The target is a bacterial anti-sigma factor antagonist: MNLVFDIIKISQVTTDKLDYATIIFKALLPKKVDIDNSKDLWIFFKTLISGGALKIYVDLKELEYIDSSGIGVMINTAKVIRKQNGDIVLANVSDEIKYIFKVINLENFIKIYKTEVEALKTFRYVG

The starting binder is a nanobody: QVQLVESGGGLVQPGRSLRLSCAASGYTVGNDYAAWYRQAPGKQRELVASIWFFGVTNYADSVKGRFTISRDNGKNTVYLQMNSLKPEDTAVYYCNVHLLQYWGQGTQVTVSS

Here is the predicted structure of the unmutated complex.
Amino acid sequence: MNLVFDIIKISQVTTDKLDYATIIFKALLPKKVDIDNSKDLWIFFKTLISGGALKIYVDLKELEYIDSSGIGVMINTAKVIRKQNGDIVLANVSDEIKYIFKVINLENFIKIYKTEVEALKTFRYVG
Amino acid sequence: QVQLVESGGGLVQPGRSLRLSCAASGYTVGNDYAAWYRQAPGKQRELVASIWFFGVTNYADSVKGRFTISRDNGKNTVYLQMNSLKPEDTAVYYCNVHLLQYWGQGTQVTVSS
């Protein structure tokens, strides 16, 4: 699987200690997510959550095809991360895929934003 | 060849229950996506309930707490238990498996006094 991963810090922290509440994990999905790679995607997200990830942002700008196994991974990731008081959000969904997401009411499970900026706002600390 | 056959529809009074069944042949439903959609005359087809890999379910707001989707993999069958039926539930109900790909012919549910 050609998954691009990045870390986005919410605020400047003066301690050396890694605080997962201040970190957003960005995942850029590949062109195609289906039965052939959805298991690996699930293992990746599960591993992040097990390691303490609380804030996962998934960028769909390169995604051209997704099937029920791929969508099921997103839904199950949301279920699991929320048990840890975290969340997963999506952005940059193409019109073709957005239509599928609307028909199946995906936003009942997962927040979907138009832009990365809007998605990252949901995770920003307001203190 | 994939066939989905719905049954269990009919005419019922408000407040009553119905159980819809969708028997699949030529395709194993397993843990794959399964859903019930409905379409009233002159309206767009809408999602009623879905069940996903891992067993996560989703319901339209108008049916939450009244309807339950389930599946029995031993019978390769998807169910919709519909309780406390209302006139606005009147529609043709369609079974769908494999994320919008395989559809049944529909079963009529009519809720009327």
């Amino acid at each position: 699987m050609n998954l691009v991963f990045d870390i986005i810090k919410i605020s400047q922290v003066t301690t050396d200690k890694l605080d997962y509440a201040t970190i957003i994990f960005k995942a850029l999905l590949p062109k195609k997510v289906d039965i052939d790679n959805s298991k690996d995607l699930w293992i990746f997200f599960k591993t992040l959550i097990s390691g303490g990830a609380l804030k996962i942002y998934v960028d769909l700008k390169e995604l051209e095809y997704i099937d029920s196994s791929g969508i099921g991974v997103m839904i199950n990731t949301a279920k699991v991360i929320r048990k840890q008081n975290g969340d997963i959000v999506l952005a940059n969904v193409s019109d073709e895929i957005k239509y599928i997401f609307k028909v199946i009411n995906l936003e009942n499970f997962i927040k979907i934003y138009k832009t990365e900026v809007e998605a990252l706002k949901t995770f920003r600390y307001v203190g | 060849q994939v066939q989905l056959v719905e049954s269990g529809g009919g005419l019922v009074q408000p407040g009553r229950s119905l159980r819809l069944s969708c028997a699949a042949s030529g395709y194993t439903v397993g843990n794959d996506y399964a859903a019930w959609y409905r379409q009233a005359p002159g309206k767009q087809r809408e999602l009623v309930a879905s069940i996903w890999f891992f067993g996560v379910t989703n319901y339209a707001d108008s049916v939450k707490g009244r309807f339950t989707i389930s599946r029995d993999n031993g019978k390769n069958t998807v169910y919709l238990q519909m309780n406390s039926l209302k006139p606005e539930d009147t529609a043709v109900y369609y079974c769908n498996v494999h994320l919008l790909q395989y559809w049944g012919q529909g079963t009529q549910v009519t809720v009327s006094s």

The site is largely helical. Target residues Ile71, Ile75, Val103, Ile104 and Phe109 form a hydrophobic surface, with polar Asp67, Ser68, Ser69, Asn76 and Asn105 nearby. The nanobody meets it mainly through its CDR2 and CDR3 loops. Numbering runs sequentially along each chain and follows no antibody scheme.

All structures and outcomes here are computed predictions, and real binding may differ. Each candidate is compared with the parent, the best design so far, and replaces it only by ranking higher.

## Candidate 1: Tyr59

What does Tyr59 to Arg do in the binder's CDR2? The rank hardly moves. Tyrosine has no consistent contact with the target, and arginine only grazes target Asn108, so this position seems peripheral. Tyr59 stays.

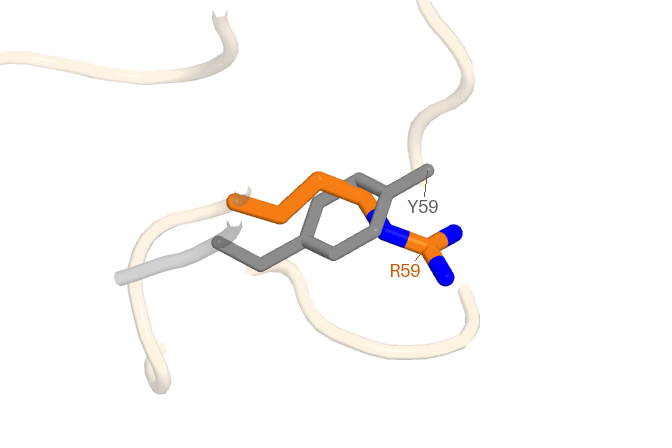
Tyr59 to Arg, with the old side chain gray and the new one orange; target residues, blue in close-ups, are too distant to appear here. Here and below, any dashes link polar atoms that lie close in one sampled model; some don't hold up in repeat predictions, and the text doesn't count them.

## Candidate 2: Phe54

How does Phe54 to Trp, also in CDR2, fare? It ranks lower. Phenylalanine lies against target Gly72 and Asn76, whereas the tryptophan candidate cannot be placed reliably. Glycine leaves a shallow spot on a helix, which may accommodate a single ring better than a double one.

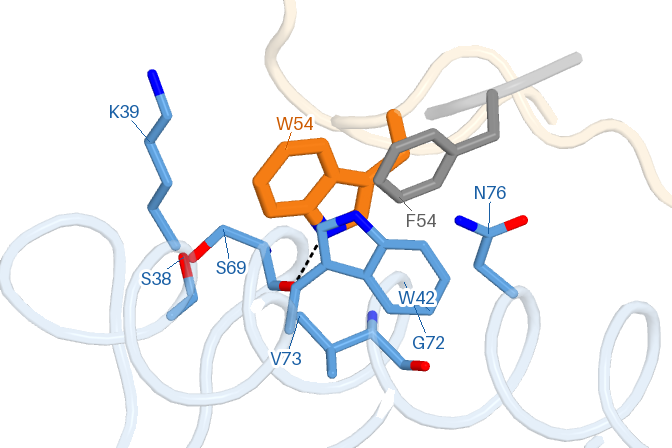
Phe54 to Trp, with target residues including Trp42, Gly72, Val73 and Asn76.

## Candidate 3: Asn58 and Leu99

What if Asn58 to Phe in CDR2 accompanies Leu99 to Gln in CDR3? The pair ranks lower. In the parent, Asn58 meets target Phe109, and Leu99 meets target Asp67, Ser68 and Ile104. The candidate's placement is uncertain, so neither the added bulk nor the added polarity can be singled out.

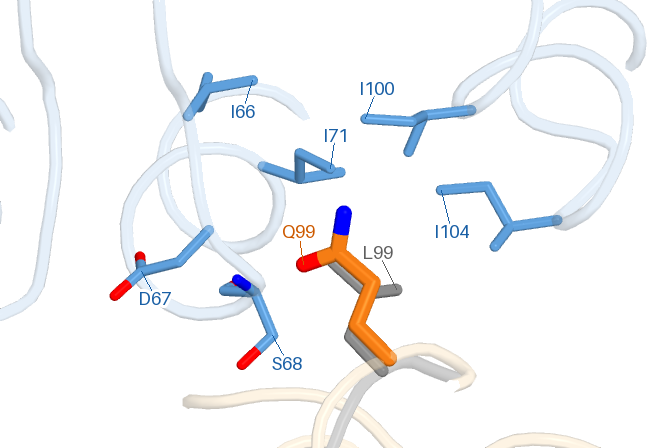
Leu99 to Gln, with target residues including Asp67, Ser68, Ile71 and Ile104.

## Candidate 4: Asn58

Does Asn58 to Leu make a difference? It ranks far higher and becomes the parent. Both side chains rest against target Phe109, so the partner is unchanged. The likely gain is chemical: a hydrocarbon of similar size suits an aromatic ring better than a polar amide, which is costly to pull away from water.

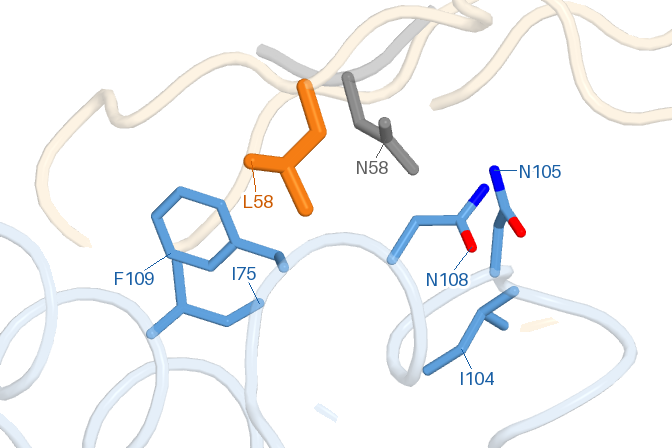
Asn58 to Leu, with target Ile75, Ile104, Asn105, Asn108 and Phe109.

## Candidate 5: Phe54

Where does Phe54 to Ile rank? Lower than the parent, in which the ring now reaches target Trp42 and Val73 as well as Gly72 and Asn76. Isoleucine merely brushes target Asn76. Although hydrophobic, it appears too short to span this patch.

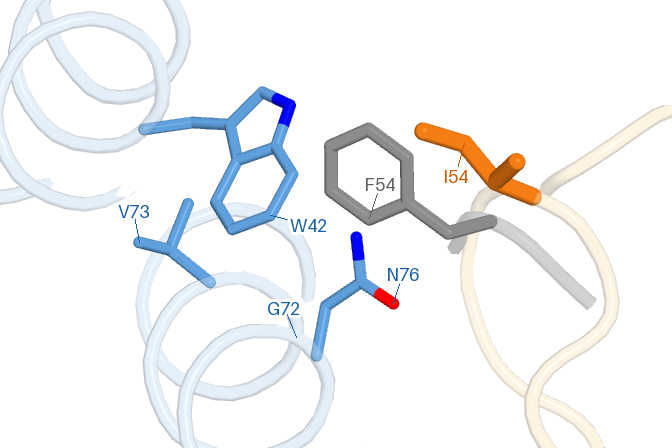
Phe54 to Ile, with target Trp42, Gly72, Val73 and Asn76.

## Candidate 6: Tyr33

What follows from Tyr33 to Ser in CDR1? The candidate ranks about level, and the parent stays. Tyrosine lightly touches target Ser68 and Ile104, and serine keeps only the former.

Elsewhere, binder Tyr37 gains a hydrogen bond to the backbone of target Val103, and binder Leu99 trades target Ile104 for Ile71. Binder Leu47 and Val56 lose target Ile104 and Lys79, respectively. These shifts may offset one another.

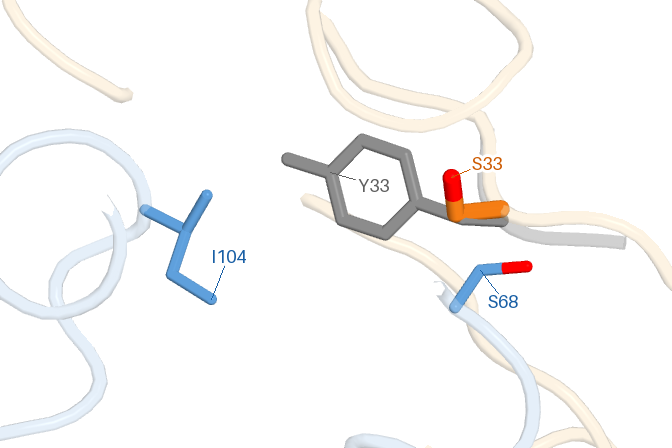
Tyr33 to Ser, with target Ser68 and Ile104.

## Candidate 7: Phe53

How does the design respond to Phe53 to Pro in CDR2? It ranks higher, and Pro53 is carried forward. Phenylalanine has no lasting contact in the parent, and proline only skims target Ser68 and Ser69, so contacts explain little. Proline restricts the backbone and may steady the loop between binder Trp52 and Phe54.

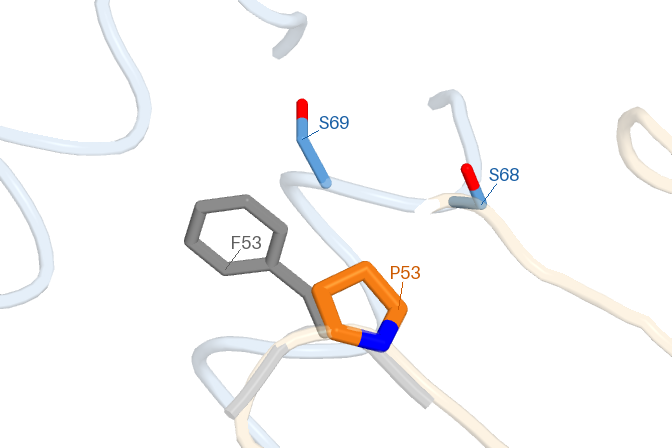
Phe53 to Pro, with target Ser68 and Ser69.

## Candidate 8: Leu99

Does Leu99 to Ile, which moves a branch point in this CDR3 side chain, matter? Yes, it ranks lower. Leucine contacts target Asp67 and Ser68, while isoleucine retains only Ser68. Binder Leu100 also loses target Ile104, although binder Tyr33 moves from target Ser68 to Ile104 and binder Pro53 settles against Ser68. Branching nearer the backbone probably disturbs the fit of CDR3.

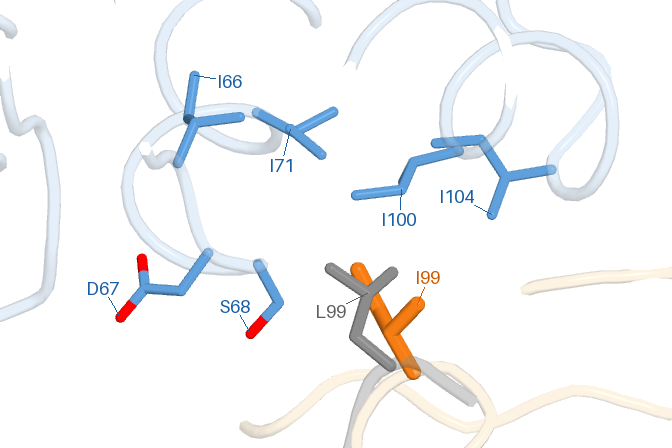
Leu99 to Ile, with target residues including Asp67, Ser68 and Ile104.

## Candidate 9: Trp52

What happens with Trp52 to Ser in CDR2? This candidate ranks far lower. Tryptophan stretches across target Ser68, Ile71, Ile75 and Ile104, and with serine no dependable arrangement emerges. A small polar group presumably cannot replace the broad ring covering this hydrophobic surface.

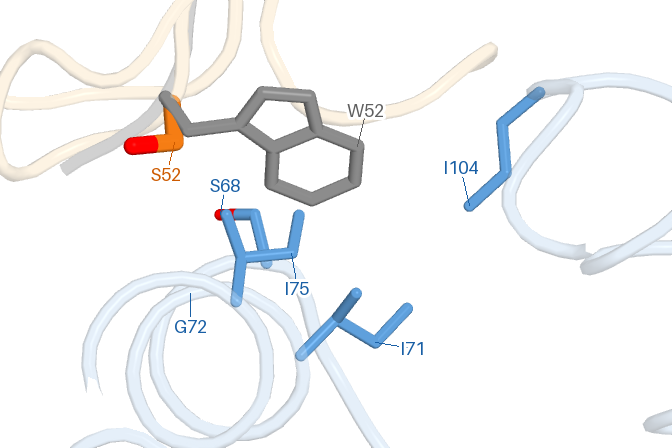
Trp52 to Ser, overlaid on the parent's pose, with target Ser68, Ile71, Gly72, Ile75 and Ile104.

## Candidate 10: Tyr33 and Leu58

How do Tyr33 to Glu and Leu58 to Trp work together? They rank far lower. Tyr33 sits against target Ser68 in this parent, while glutamate scarcely reaches it. Tryptophan keeps leucine's contact with target Phe109, and binder Pro53 and Leu99 gain target Ser68 and Ile71, respectively. The contacts hardly explain such a fall. The new charge, the larger ring or both could be responsible.

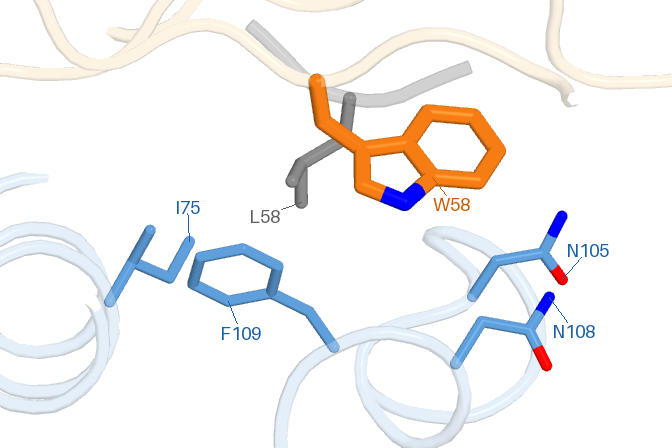
Leu58 to Trp, with target Ile75, Asn105, Asn108 and Phe109.

## Candidate 11: Leu100

What is the effect of Leu100 to Ile in CDR3? The design ranks far lower. Leucine covers target Val103 and Ile104, whereas isoleucine shifts to target Tyr99 and Val103.

Binder Phe54 also loses target Trp42 and Asn76, suggesting that the whole nanobody sits differently. Binder Tyr33 swaps target Ser68 for Ile104, binder Pro53 gains Ser68, and binder Tyr37 hydrogen-bonds to the backbone of target Val103, apparently without making up the loss.

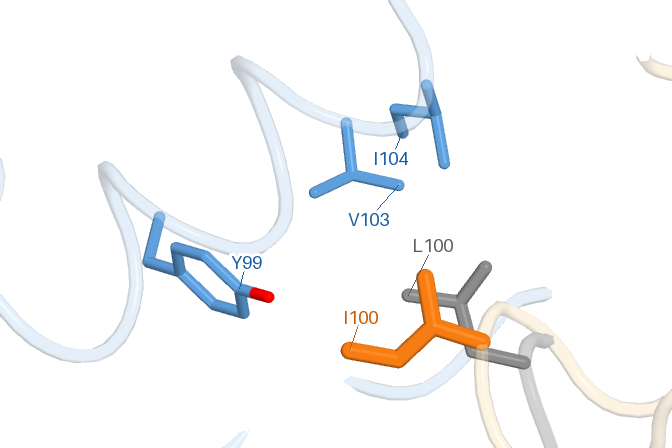
Leu100 to Ile, with target Tyr99, Val103 and Ile104.

## Candidate 12: Phe54

How does Phe54 to Ser compare with the parent? It ranks lower. Serine still meets target Asn76 but gives up Trp42, Gly72 and Val73, and the binder's framework Leu47 loses target Ile104. The uncovered nonpolar surface is the likely cost.

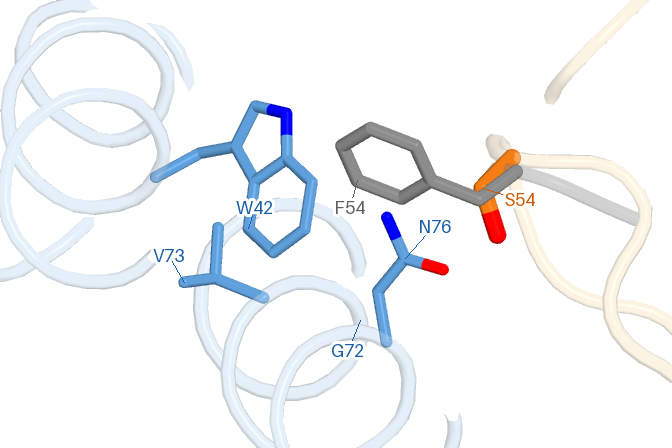
Phe54 to Ser, with target Trp42, Gly72, Val73 and Asn76.

## Candidate 13: Asn31 and His98

What comes of Asn31 to Asp in CDR1 with His98 to Lys in CDR3? The combination ranks higher, and both mutations pass to the new parent. Neither position holds a stable target contact before or after. Binder Leu99 gains target Ile71, while binder Leu47 loses target Ile104. The added charges may act indirectly on loop shape, but their separate contributions are unknown.

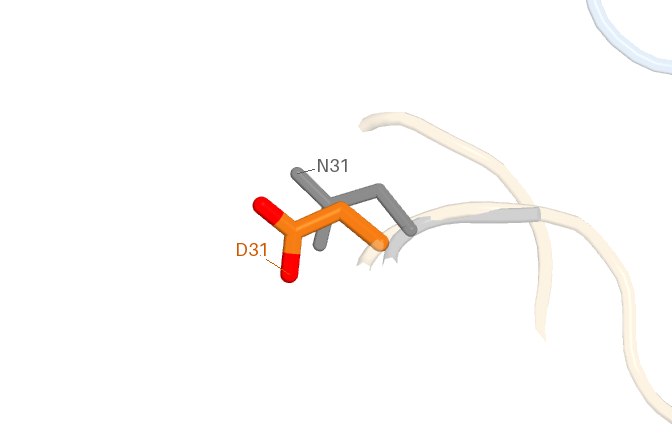
Asn31 to Asp, with no target residue near enough to show.

## Candidate 14: Phe54

And what of Phe54 to Gln? Glutamine ranks lower. It rests on target Asn76 and forms a hydrogen bond with it, but leaves target Trp42, Gly72 and Val73. A hydrogen bond that competes with water seems a poor exchange for the ring's broad packing.

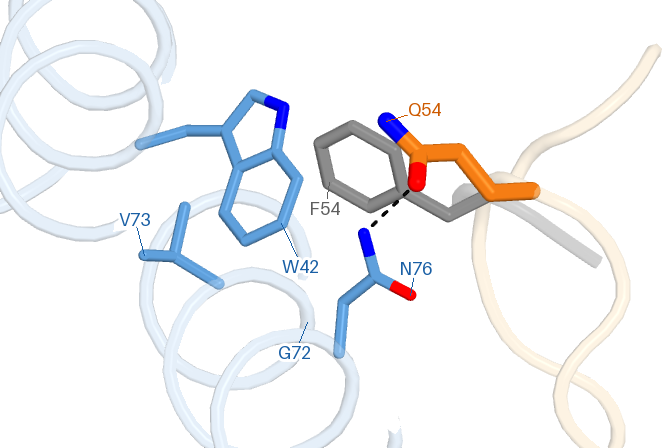
Phe54 to Gln, with target Trp42, Gly72, Val73 and Asn76.

## Candidate 15: Phe54 and Leu100

Where do Phe54 to Leu and Leu100 to Asn leave the design? It ranks far lower. Leu54 keeps target Trp42 and Asn76 but misses Gly72 and Val73. Asn100 loses target Ile104 and only grazes Val103. Binder Leu99 also leaves target Ile71, while binder Tyr37 gains a hydrogen bond to the backbone of target Val103. Hydrophobic contact thins in both loops, so either mutation may contribute.

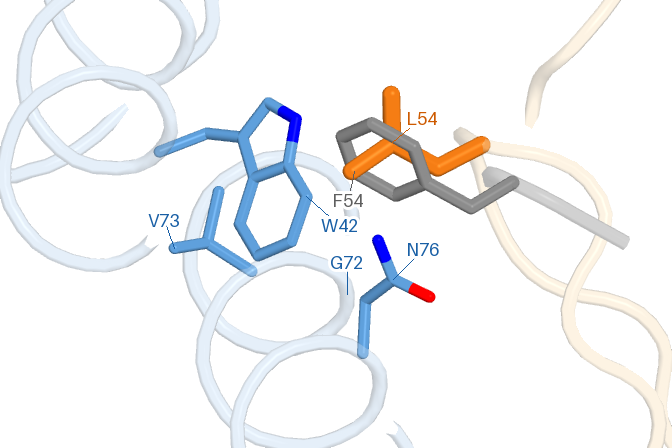
Phe54 to Leu, with target Trp42, Gly72, Val73 and Asn76.

## Candidate 16: Phe54

Does Phe54 to Tyr alter the ranking? Hardly, so Phe54 remains. Both rings contact target Trp42, Gly72, Val73 and Asn76. The shared six-membered ring appears to do the work, with the hydroxyl tolerated but adding no clear benefit.

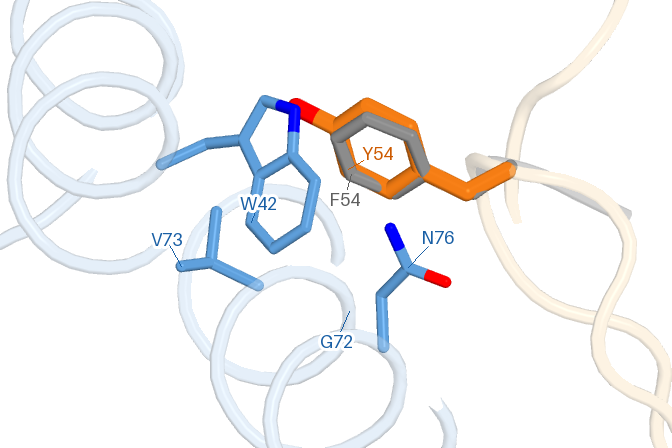
Phe54 to Tyr, with target Trp42, Gly72, Val73 and Asn76.

## Candidate 17: Trp52

How does Trp52 to Phe turn out? It ranks far lower. Phenylalanine keeps target Ile71, Ile75 and Ile104 and adds Gly72, but loses Ser68. Binder Leu99 also loses target Ser68, though binder Pro53 gains it along with Ser69. With so much contact retained, the fall suggests that tryptophan's particular size and shape matter.

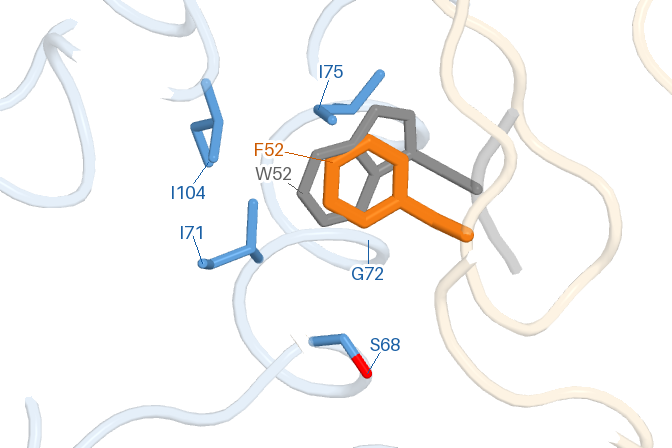
Trp52 to Phe, with target Ser68, Ile71, Gly72, Ile75 and Ile104.

## Candidate 18: Asp32 and Trp52

What if Asp32 to Tyr in CDR1 joins Trp52 to Phe? Together they rank far lower than the parent. Aspartate hydrogen-bonds to target Ser68, which tryptophan also contacts, and the new side chains cannot be positioned with confidence. Trp52 to Phe already causes a large fall alone, so the part played by Tyr32 is unclear.

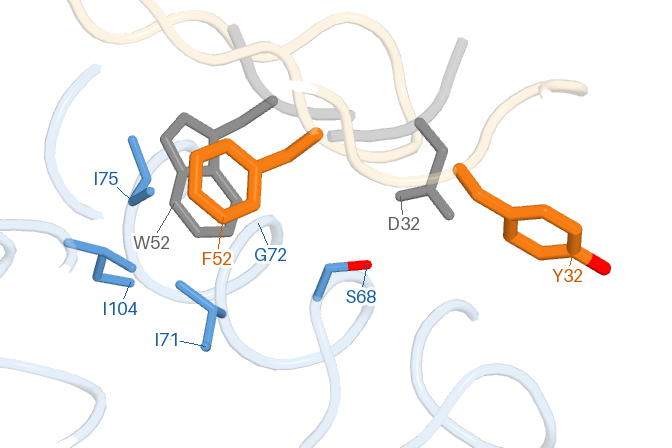
Trp52 to Phe and Asp32 to Tyr, with target Ser68, Ile71, Gly72, Ile75 and Ile104.

## The resulting design

Candidate 13 is the best overall and ranks far higher than the start, with a confidently predicted interface. It carries Asn31 to Asp, Phe53 to Pro, Asn58 to Leu and His98 to Lys.

Its sequence is: QVQLVESGGGLVQPGRSLRLSCAASGYTVGDDYAAWYRQAPGKQRELVASIWPFGVTLYADSVKGRFTISRDNGKNTVYLQMNSLKPEDTAVYYCNVKLLQYWGQGTQVTVSS

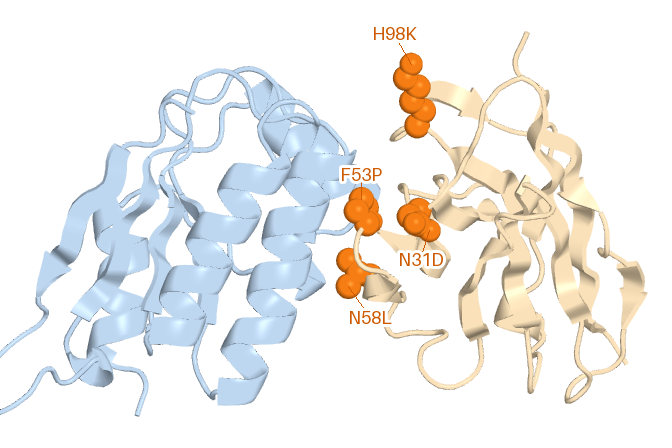
The final complex, with the target pale blue, the binder pale orange and the side chains that differ from the start as orange spheres.

## What this target wants

The predictions favor closely fitted hydrophobic side chains. In CDR2, that means tryptophan at 52 across target Ser68, Ile71, Ile75 and Ile104, phenylalanine or tyrosine at 54 over target Trp42, Gly72, Val73 and Asn76, and leucine at 58 against target Phe109. In CDR3, they favor leucine at 99 beside target Asp67, Ser68 and Ile71, and at 100 on target Val103 and Ile104.

Around this core, binder Asp32 keeps its hydrogen bond to target Ser68. Binder Pro53 and the pairing of Asp31 with Lys98 are also favored, probably for indirect reasons.

The predictions argue against shrinking binder Trp52, replacing either CDR3 leucine with isoleucine, or giving position 54 a tryptophan or a nonaromatic side chain. At this site, shape appears to matter alongside hydrophobicity, so even a conservative mutation can weaken predicted binding.